# Tuning an antibody Fv against the antitoxin HicB

The target is the antitoxin HicB from Fibrobacter, possibly a single domain of it.

Target sequence: MNYVARFFKDGDGIGVEFPDVPGAFTCADSMEEAKQMAKECLDGVLSVMLDRRDPLPEAKTKADPKRRLFPVFVDERLAIAYSVFEARRGKSAAEISRRMGISRQAYQRLEDPKSSLSVSTLIKLADALGKKLEVRLV

Starting Fv, numbered sequentially along each chain: VH: EVQLQESGPGLAKPSQTLSLTCSVTGSSITSEPWNWIRKFPGNKLEYMGYIRRSGSTSYNPSLKSQISITRDTSKNHYYLQLNSVTTEDTATYYCARFSPNFFLSEVWGTGTTVTVSS VL: DIVLTQSPASLPVSLGQRATISCRASKSVDDDENHLVHWYQQKPGQPPKPLIYLDSNLESGVPARFSGSGSGTDFTLNIHPVEEEDAATYYCQHPQPGSLTFGGGTKLEIK

A model of the two together, with the target as the first chain:
Amino acid sequence: MNYVARFFKDGDGIGVEFPDVPGAFTCADSMEEAKQMAKECLDGVLSVMLDRRDPLPEAKTKADPKRRLFPVFVDERLAIAYSVFEARRGKSAAEISRRMGISRQAYQRLEDPKSSLSVSTLIKLADALGKKLEVRLV
Amino acid sequence: EVQLQESGPGLAKPSQTLSLTCSVTGSSITSEPWNWIRKFPGNKLEYMGYIRRSGSTSYNPSLKSQISITRDTSKNHYYLQLNSVTTEDTATYYCARFSPNFFLSEVWGTGTTVTVSS
Amino acid sequence: DIVLTQSPASLPVSLGQRATISCRASKSVDDDENHLVHWYQQKPGQPPKPLIYLDSNLESGVPARFSGSGSGTDFTLNIHPVEEEDAATYYCQHPQPGSLTFGGGTKLEIK
């Protein structure tokens, strides 16, 4: 899961925005710092959006180094938690937790980006949601 | 707890340089971005500029030729300098900290009023 | 450059009613960026305080009777029900570095 950031001149420093993620702005004093700040900014905004149960933003903007458009990867645990939330959209958490044989409280940890999830738990969760689990190392 | 307090001359004459100090307690001025905002007699607010963690700056383009923001990290103070003031620079001046995210002005000083008059 | 236009400039409201404050961002002919605003509350004799960030997110300690929304260049702050302590001037702000602009303010008055 990644979103493209635009890097631009801001006074003596560098500004950062995400065309596809409204409200994700930051700044830095160098390009190296700007890339790091862009990641912290993206993760922060998406974490807030997940807490609000907002739809996951569509990643429409393509990377283009000539226009200073670079991909920024979302924290993997946050990306997994948001993906689980999106896959459950339109279904009750109570129903999914029953299918998994766990409490609703235990289920809510599976949608929490701070939780550590095992591969076997993800497999069971995908099955309960009627989804396929695909894992790629990029 | 972070607290900000502005101080300045109260009165300035046209063509002079206006110099203001923001005294910060409860946080290091090198850990966050810090800005200056002013409120005109008609209750209009104007962003003036800010200083980043490194000490680099960004200014409102309308003020670019007049404004300078600096800091003294040993005193934990940052400063506003506005050159060649006119009566239109009469305002209440606020210092404020930006949130680490989203550029929200999260903590404001109490404000200091400067009158520019002959 | 972005200009934020707030309306109304003055809003008299009875206790318990809904107050609706509008903020609109201008744009140039070639500007198609999405815009976001923060909202600040300034009570008499006090500095402004943050109220809502990124259109709709309430700051810590802000009552649930405050809400915000936005779409494109149009943003709205709602207060329902209005209470006596809500008498203040409200400002929207565009938070982008280099384009940090404020709306002209809306003075909420209790009838």

All structures and binding effects described here are computed, and none has been measured.

## CDR-H3, CDR-H2 and CDR-L3 along the target's strands

Trial 1 makes VH Phe103Thr, removing a ring that lies against target Phe25, Thr26 and Cys27. Predicted affinity decreases. The variant cannot be placed reliably, but threonine is probably too small to cover this strand.

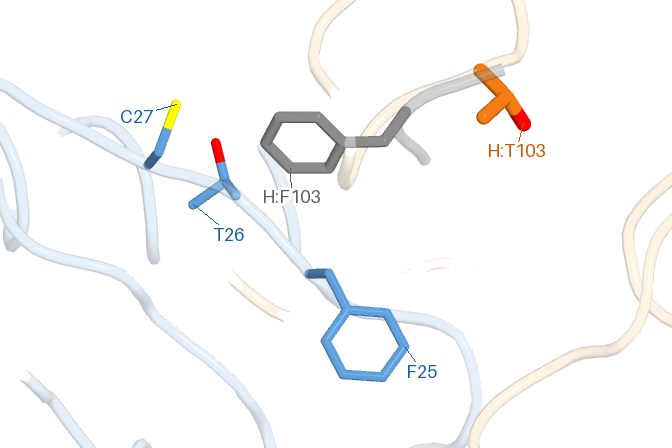
VH Phe103Thr overlaid on the earlier pose, with the old side chain gray, the new one orange, and target Phe25, Thr26 and Cys27 blue. These views use one predicted model apiece and draw its polar contacts as dashes; the text counts only contacts that most of the models share.

Trial 2 tests VH Arg52Leu/VL Gln96Pro on the starting design. The arginine forms salt bridges with target Asp10 and Asp29, while the glutamine touches target Phe25. The pair is predicted to impair binding. The pose is again uncertain. Losing a positive charge beside acidic residues is a plausible cost, though either substitution could be responsible.

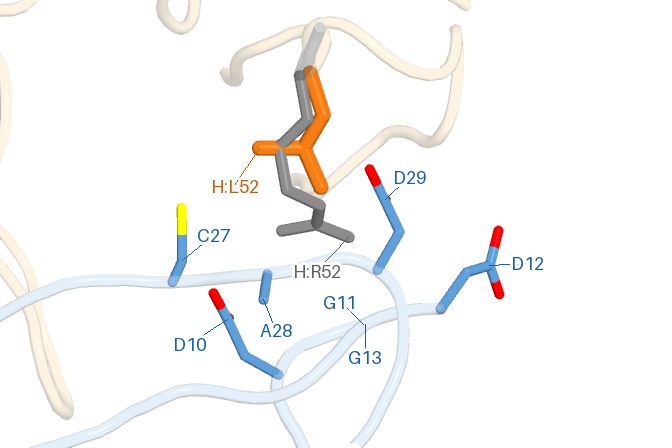
VH Arg52Leu overlaid on the earlier pose, near target Asp10, Cys27 and Asp29.

## Around target Pro22, Gly23 and Phe25

In trial 3, VL Leu36Val shortens a CDR-L1 side chain resting on target Pro22. Predicted affinity increases greatly, making this the best design so far. Valine contacts target Gly23 instead, VH Pro33 reaches target Cys27, and VH Arg52 settles against target Gly13 and Ala28. These distant gains suggest that the smaller residue lets the whole Fv seat more snugly.

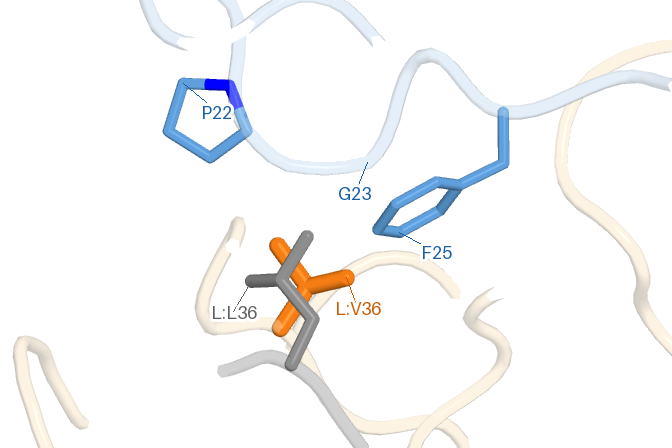
VL Leu36Val beside target Pro22, Gly23 and Phe25.

Trial 4 adds VH Asn101Val/VL Gln96Lys. The asparagine touches target Cys41, and the glutamine, still on target Phe25, now hydrogen-bonds to target Glu17. The variant is expected to be a stronger binder, and both substitutions join VL Val36 in the best design so far. Lysine keeps the ring contact and forms a salt bridge with target Glu17, while VH Val101 only grazes the target. The charge pair is an attractive explanation, but neither substitution is tested alone.

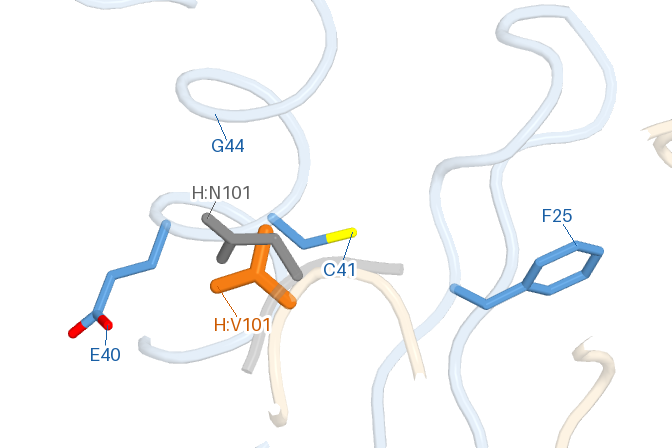
VH Asn101Val near target Phe25, Glu40, Cys41 and Gly44.

## The CDR2 and CDR1 loops

Trial 5 combines VH Ser56Asp/VL Leu54Tyr. The serine hydrogen-bonds to target Asp29, and the leucine sits against target Gly23 and Val48. The result is a far poorer predicted binder than the best design so far. Tyrosine gains a hydrogen bond to the target Gly23 backbone, but aspartate puts a negative charge beside target Asp29. Repulsion is a likely cause, although tyrosine's bulk may contribute.

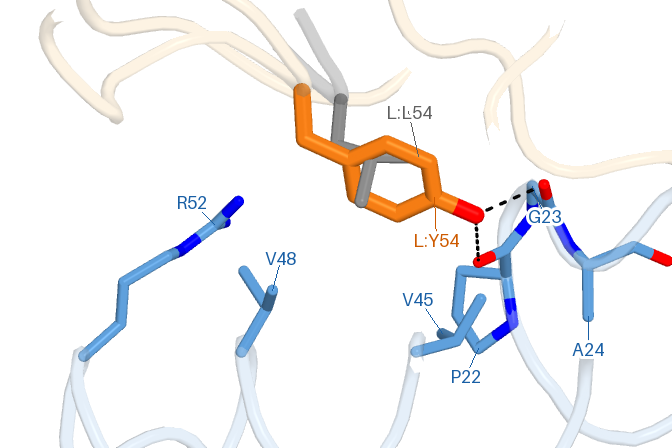
VL Leu54Tyr among target Gly23, Val45, Val48 and Arg52.

Trial 6, VH Pro33Arg, changes a CDR-H1 residue that just brushes target Cys27. Predicted affinity is about the same, so proline stays. Arginine hydrogen-bonds to target Thr26 and the Cys27 backbone, but VH Pro100 loses its own bond to target Thr26. Gains and losses may cancel.

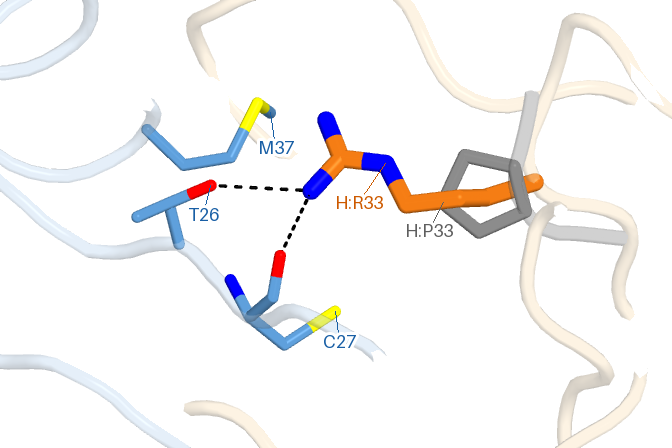
VH Pro33Arg with target Thr26, Cys27 and Met37.

In trial 7, VL Asp32Ser removes a CDR-L1 charge that has no lasting target contact. It is predicted to be tolerated, without benefit, and is not kept. Serine touches target Pro19, apparently too lightly to matter.

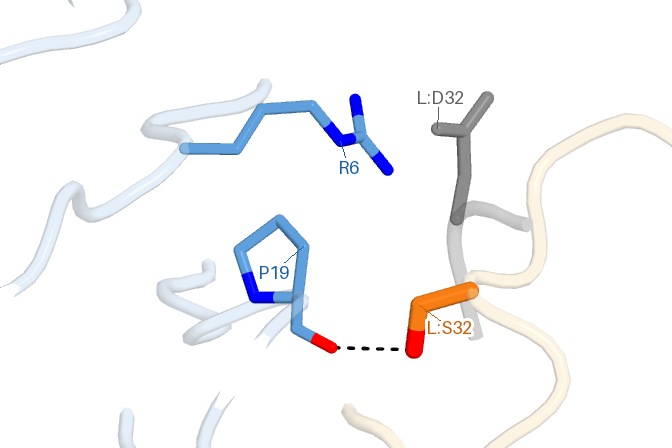
VL Asp32Ser near target Arg6 and Pro19.

Trial 8 makes VL His35Tyr, where histidine skims target Pro22. Predicted binding hardly changes, and histidine remains. Tyrosine finds no steady partner on the target, suggesting a peripheral position.

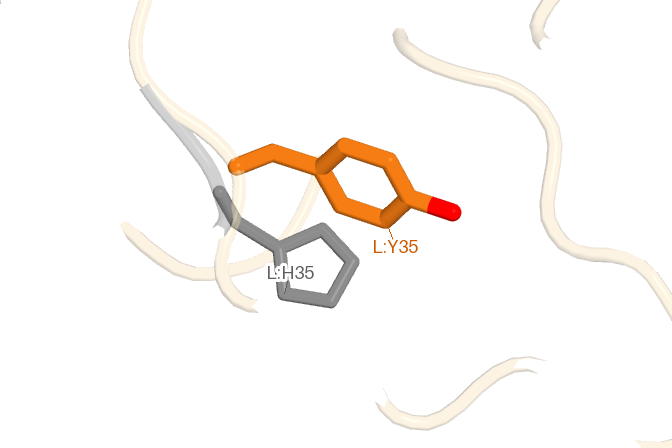
VL His35Tyr, with no target residue near enough to draw.

## CDR-H2 and the target's aspartates

Trial 9, VH Ser58Gly, deletes a side chain that hydrogen-bonds to target Asp10. Predicted affinity holds level, and the best design so far stands. Glycine makes only faint contact. The lost bond may be dispensable because VH Tyr50 and Arg52 also engage that aspartate.

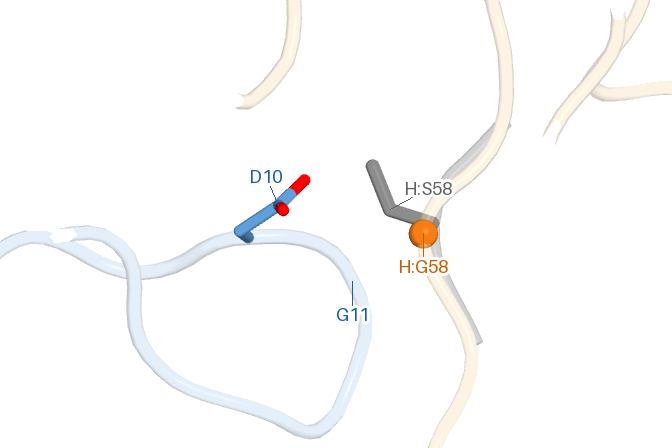
VH Ser58Gly beside target Asp10 and Gly11.

Trial 10 tests VH Arg52Ser. Here the arginine forms salt bridges with target Asp10 and Asp12, bonds to the target backbone, and lies across target Gly13, Cys27 and Ala28. The substitution is predicted to be damaging. Serine hydrogen-bonds to target Asp29, but the loop loses backbone bonds to that residue. Arginine seems to provide both charge and reach, consistent with trial 2.

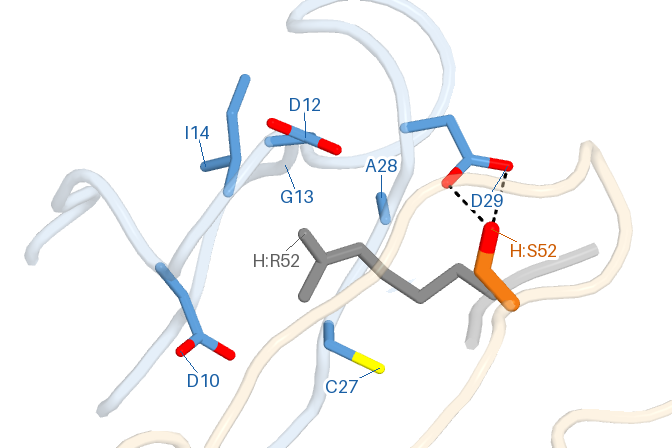
VH Arg52Ser among target Asp10, Asp12, Cys27 and Asp29.

In trial 11, VH Ser56Tyr replaces a serine that touches target Asp12 and bonds to target Asp29 through both side chain and backbone. Predicted affinity decreases sharply. Tyrosine touches both aspartates but loses those bonds, and the backbones of VH Arg53 and Gly55 also release target Asp29. Together with trial 5, this suggests that the turn needs a small, neutral hydrogen-bond donor.

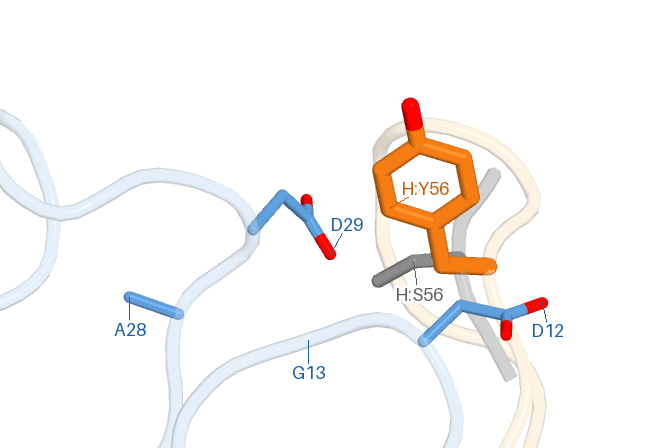
VH Ser56Tyr next to target Asp12 and Asp29.

## The VL loops near target Phe25

Trial 12 makes VL Lys96Val/Pro97Arg in CDR-L3. Lysine pairs with target Glu17, and proline nestles against target Phe8 and Phe25. This is expected to be a much weaker binder. Valine retains contact with target Phe25, and arginine takes over the salt bridge, but it leaves that ring and approaches target Arg6. Repulsion and altered packing may outweigh the relocated charge pair.

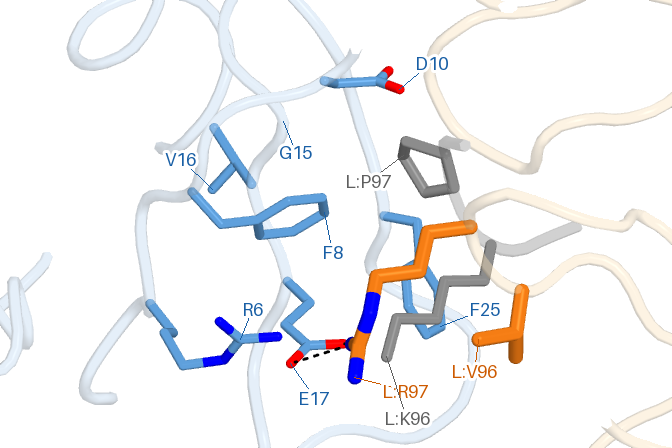
VL Lys96Val/Pro97Arg with target Arg6, Phe8, Glu17 and Phe25.

Trial 13 tests VL Asn57Ser/Lys96Pro, changing a hydrogen-bond partner of target Arg52 and the salt-bridge partner of target Glu17. The combination is predicted to impair binding. Serine preserves the hydrogen bond, whereas proline touches target Phe25 without replacing the charge. The missing salt bridge is the likelier cause, though it is not isolated.

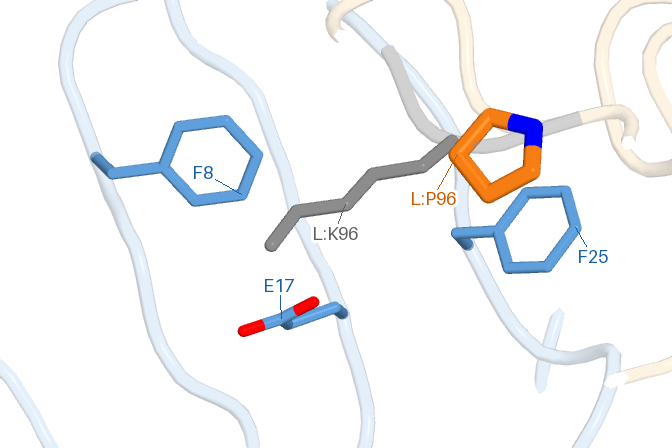
VL Lys96Pro near target Phe8, Glu17 and Phe25.

Trial 14, VL Val36Phe, enlarges the residue lying against target Gly23. The variant is a poorer predicted binder. The ring additionally reaches target Phe25, but VL His94 loses contact there, VH Phe102 leaves target Val48, and VL Asn57 loses its bond to target Arg52. As with the original leucine, extra bulk probably disturbs how the Fv sits.

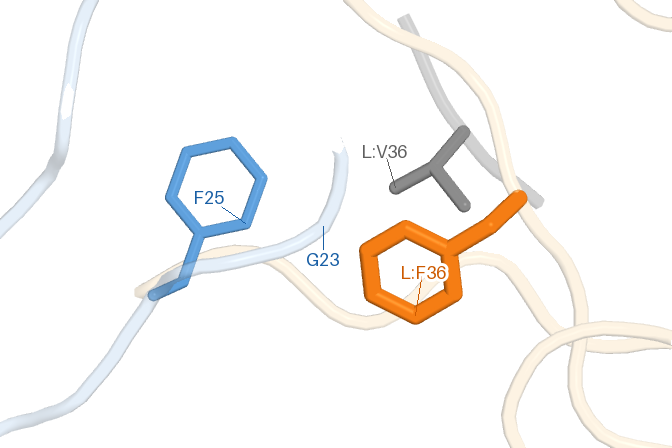
VL Val36Phe against target Gly23 and Phe25.

Trial 15 combines VH Arg53Lys/VL Pro97Leu. The arginine pairs with target Glu33 and bonds through its backbone to target Asp29, while the proline contacts target Phe8 and Phe25. Predicted affinity decreases greatly. Lysine keeps the salt bridge but not the backbone bond, and leucine trades target Phe25 for Asp10. A hydrophobic group beside a carboxylate is probably unfavorable, but either substitution may contribute.

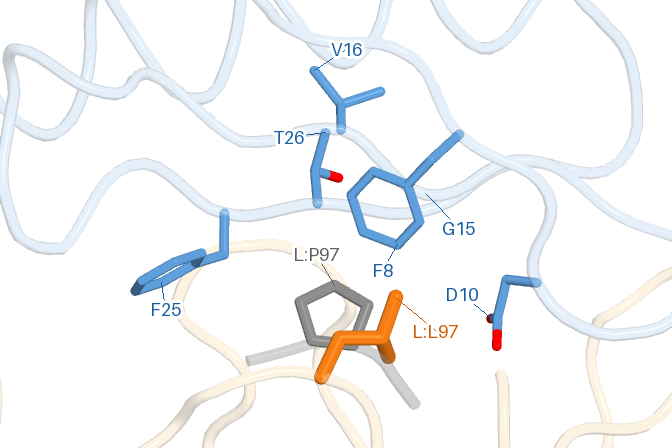
VL Pro97Leu among target Phe8, Asp10 and Phe25.

## CDR-L2 and CDR-L1

In trial 16, VL Ser56Glu replaces a serine that hydrogen-bonds to target Arg52. Predicted binding is essentially unchanged, so serine stays. Glutamate makes a salt bridge with that arginine, but the cost of stripping water from the charges may offset the attraction.

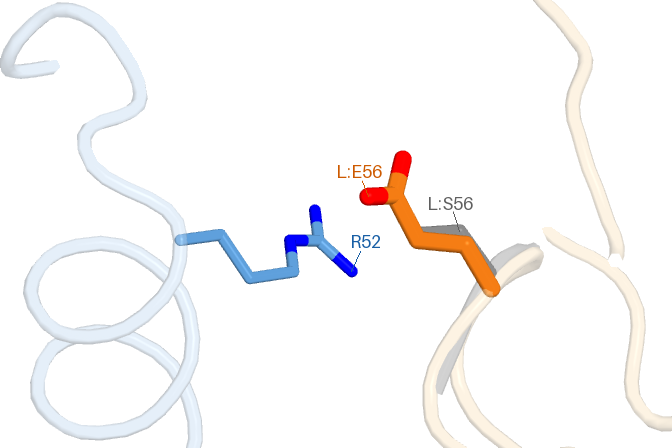
VL Ser56Glu beside target Arg52.

Trial 17, VL Asp32Glu, lengthens an acidic side chain with no stable target contact. It is predicted to be tolerated but no better, and is not kept. Glutamate only grazes target Pro19. As with serine, this position appears to contribute little.

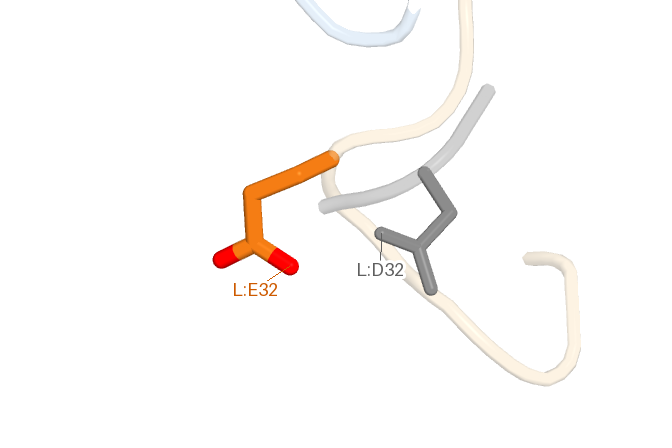
VL Asp32Glu, with the earlier binder overlaid on the new pose and no target residue near enough to draw.

## The whole interface

The best design overall comes from trial 4 and carries VL Leu36Val/VH Asn101Val/VL Gln96Lys. It is a far better predicted binder than the starting Fv, and its interface is modelled with confidence.

Final sequence: VH: EVQLQESGPGLAKPSQTLSLTCSVTGSSITSEPWNWIRKFPGNKLEYMGYIRRSGSTSYNPSLKSQISITRDTSKNHYYLQLNSVTTEDTATYYCARFSPVFFLSEVWGTGTTVTVSS VL: DIVLTQSPASLPVSLGQRATISCRASKSVDDDENHVVHWYQQKPGQPPKPLIYLDSNLESGVPARFSGSGSGTDFTLNIHPVEEEDAATYYCQHPKPGSLTFGGGTKLEIK

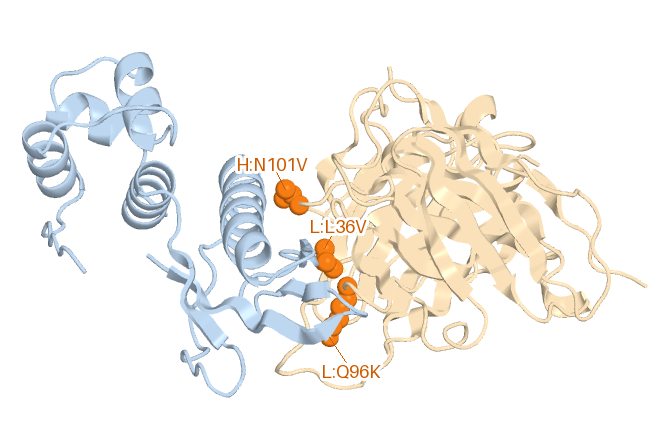
The final complex, with the target pale blue, the binder pale orange and the substituted side chains as orange spheres.

The predictions favor a CDR-H2 that complements target Asp10, Asp12 and Asp29, with a long, positive arginine at VH 52 and a small, hydrogen-bonding serine at VH 56. In CDR-H3 they favor an aromatic ring at VH 103, over target Thr26 and Cys27. VH Phe102 covers the target helix around Val45, though it is never varied.

In VL, the clearest preference is a compact valine at 36, opposite target Gly23. A positive VL Lys96 facing target Glu17 and VL Pro97 against target Phe8 and Phe25 also appear favored, on the evidence of paired substitutions only.

Added polar contacts at VH 33 or VL 56 bring no predicted gain. The predictions argue against bulk at VL 36 or VH 56, against removing VH Arg52 or Phe103, and, less directly, against placing like charges beside target Asp29 or Arg6.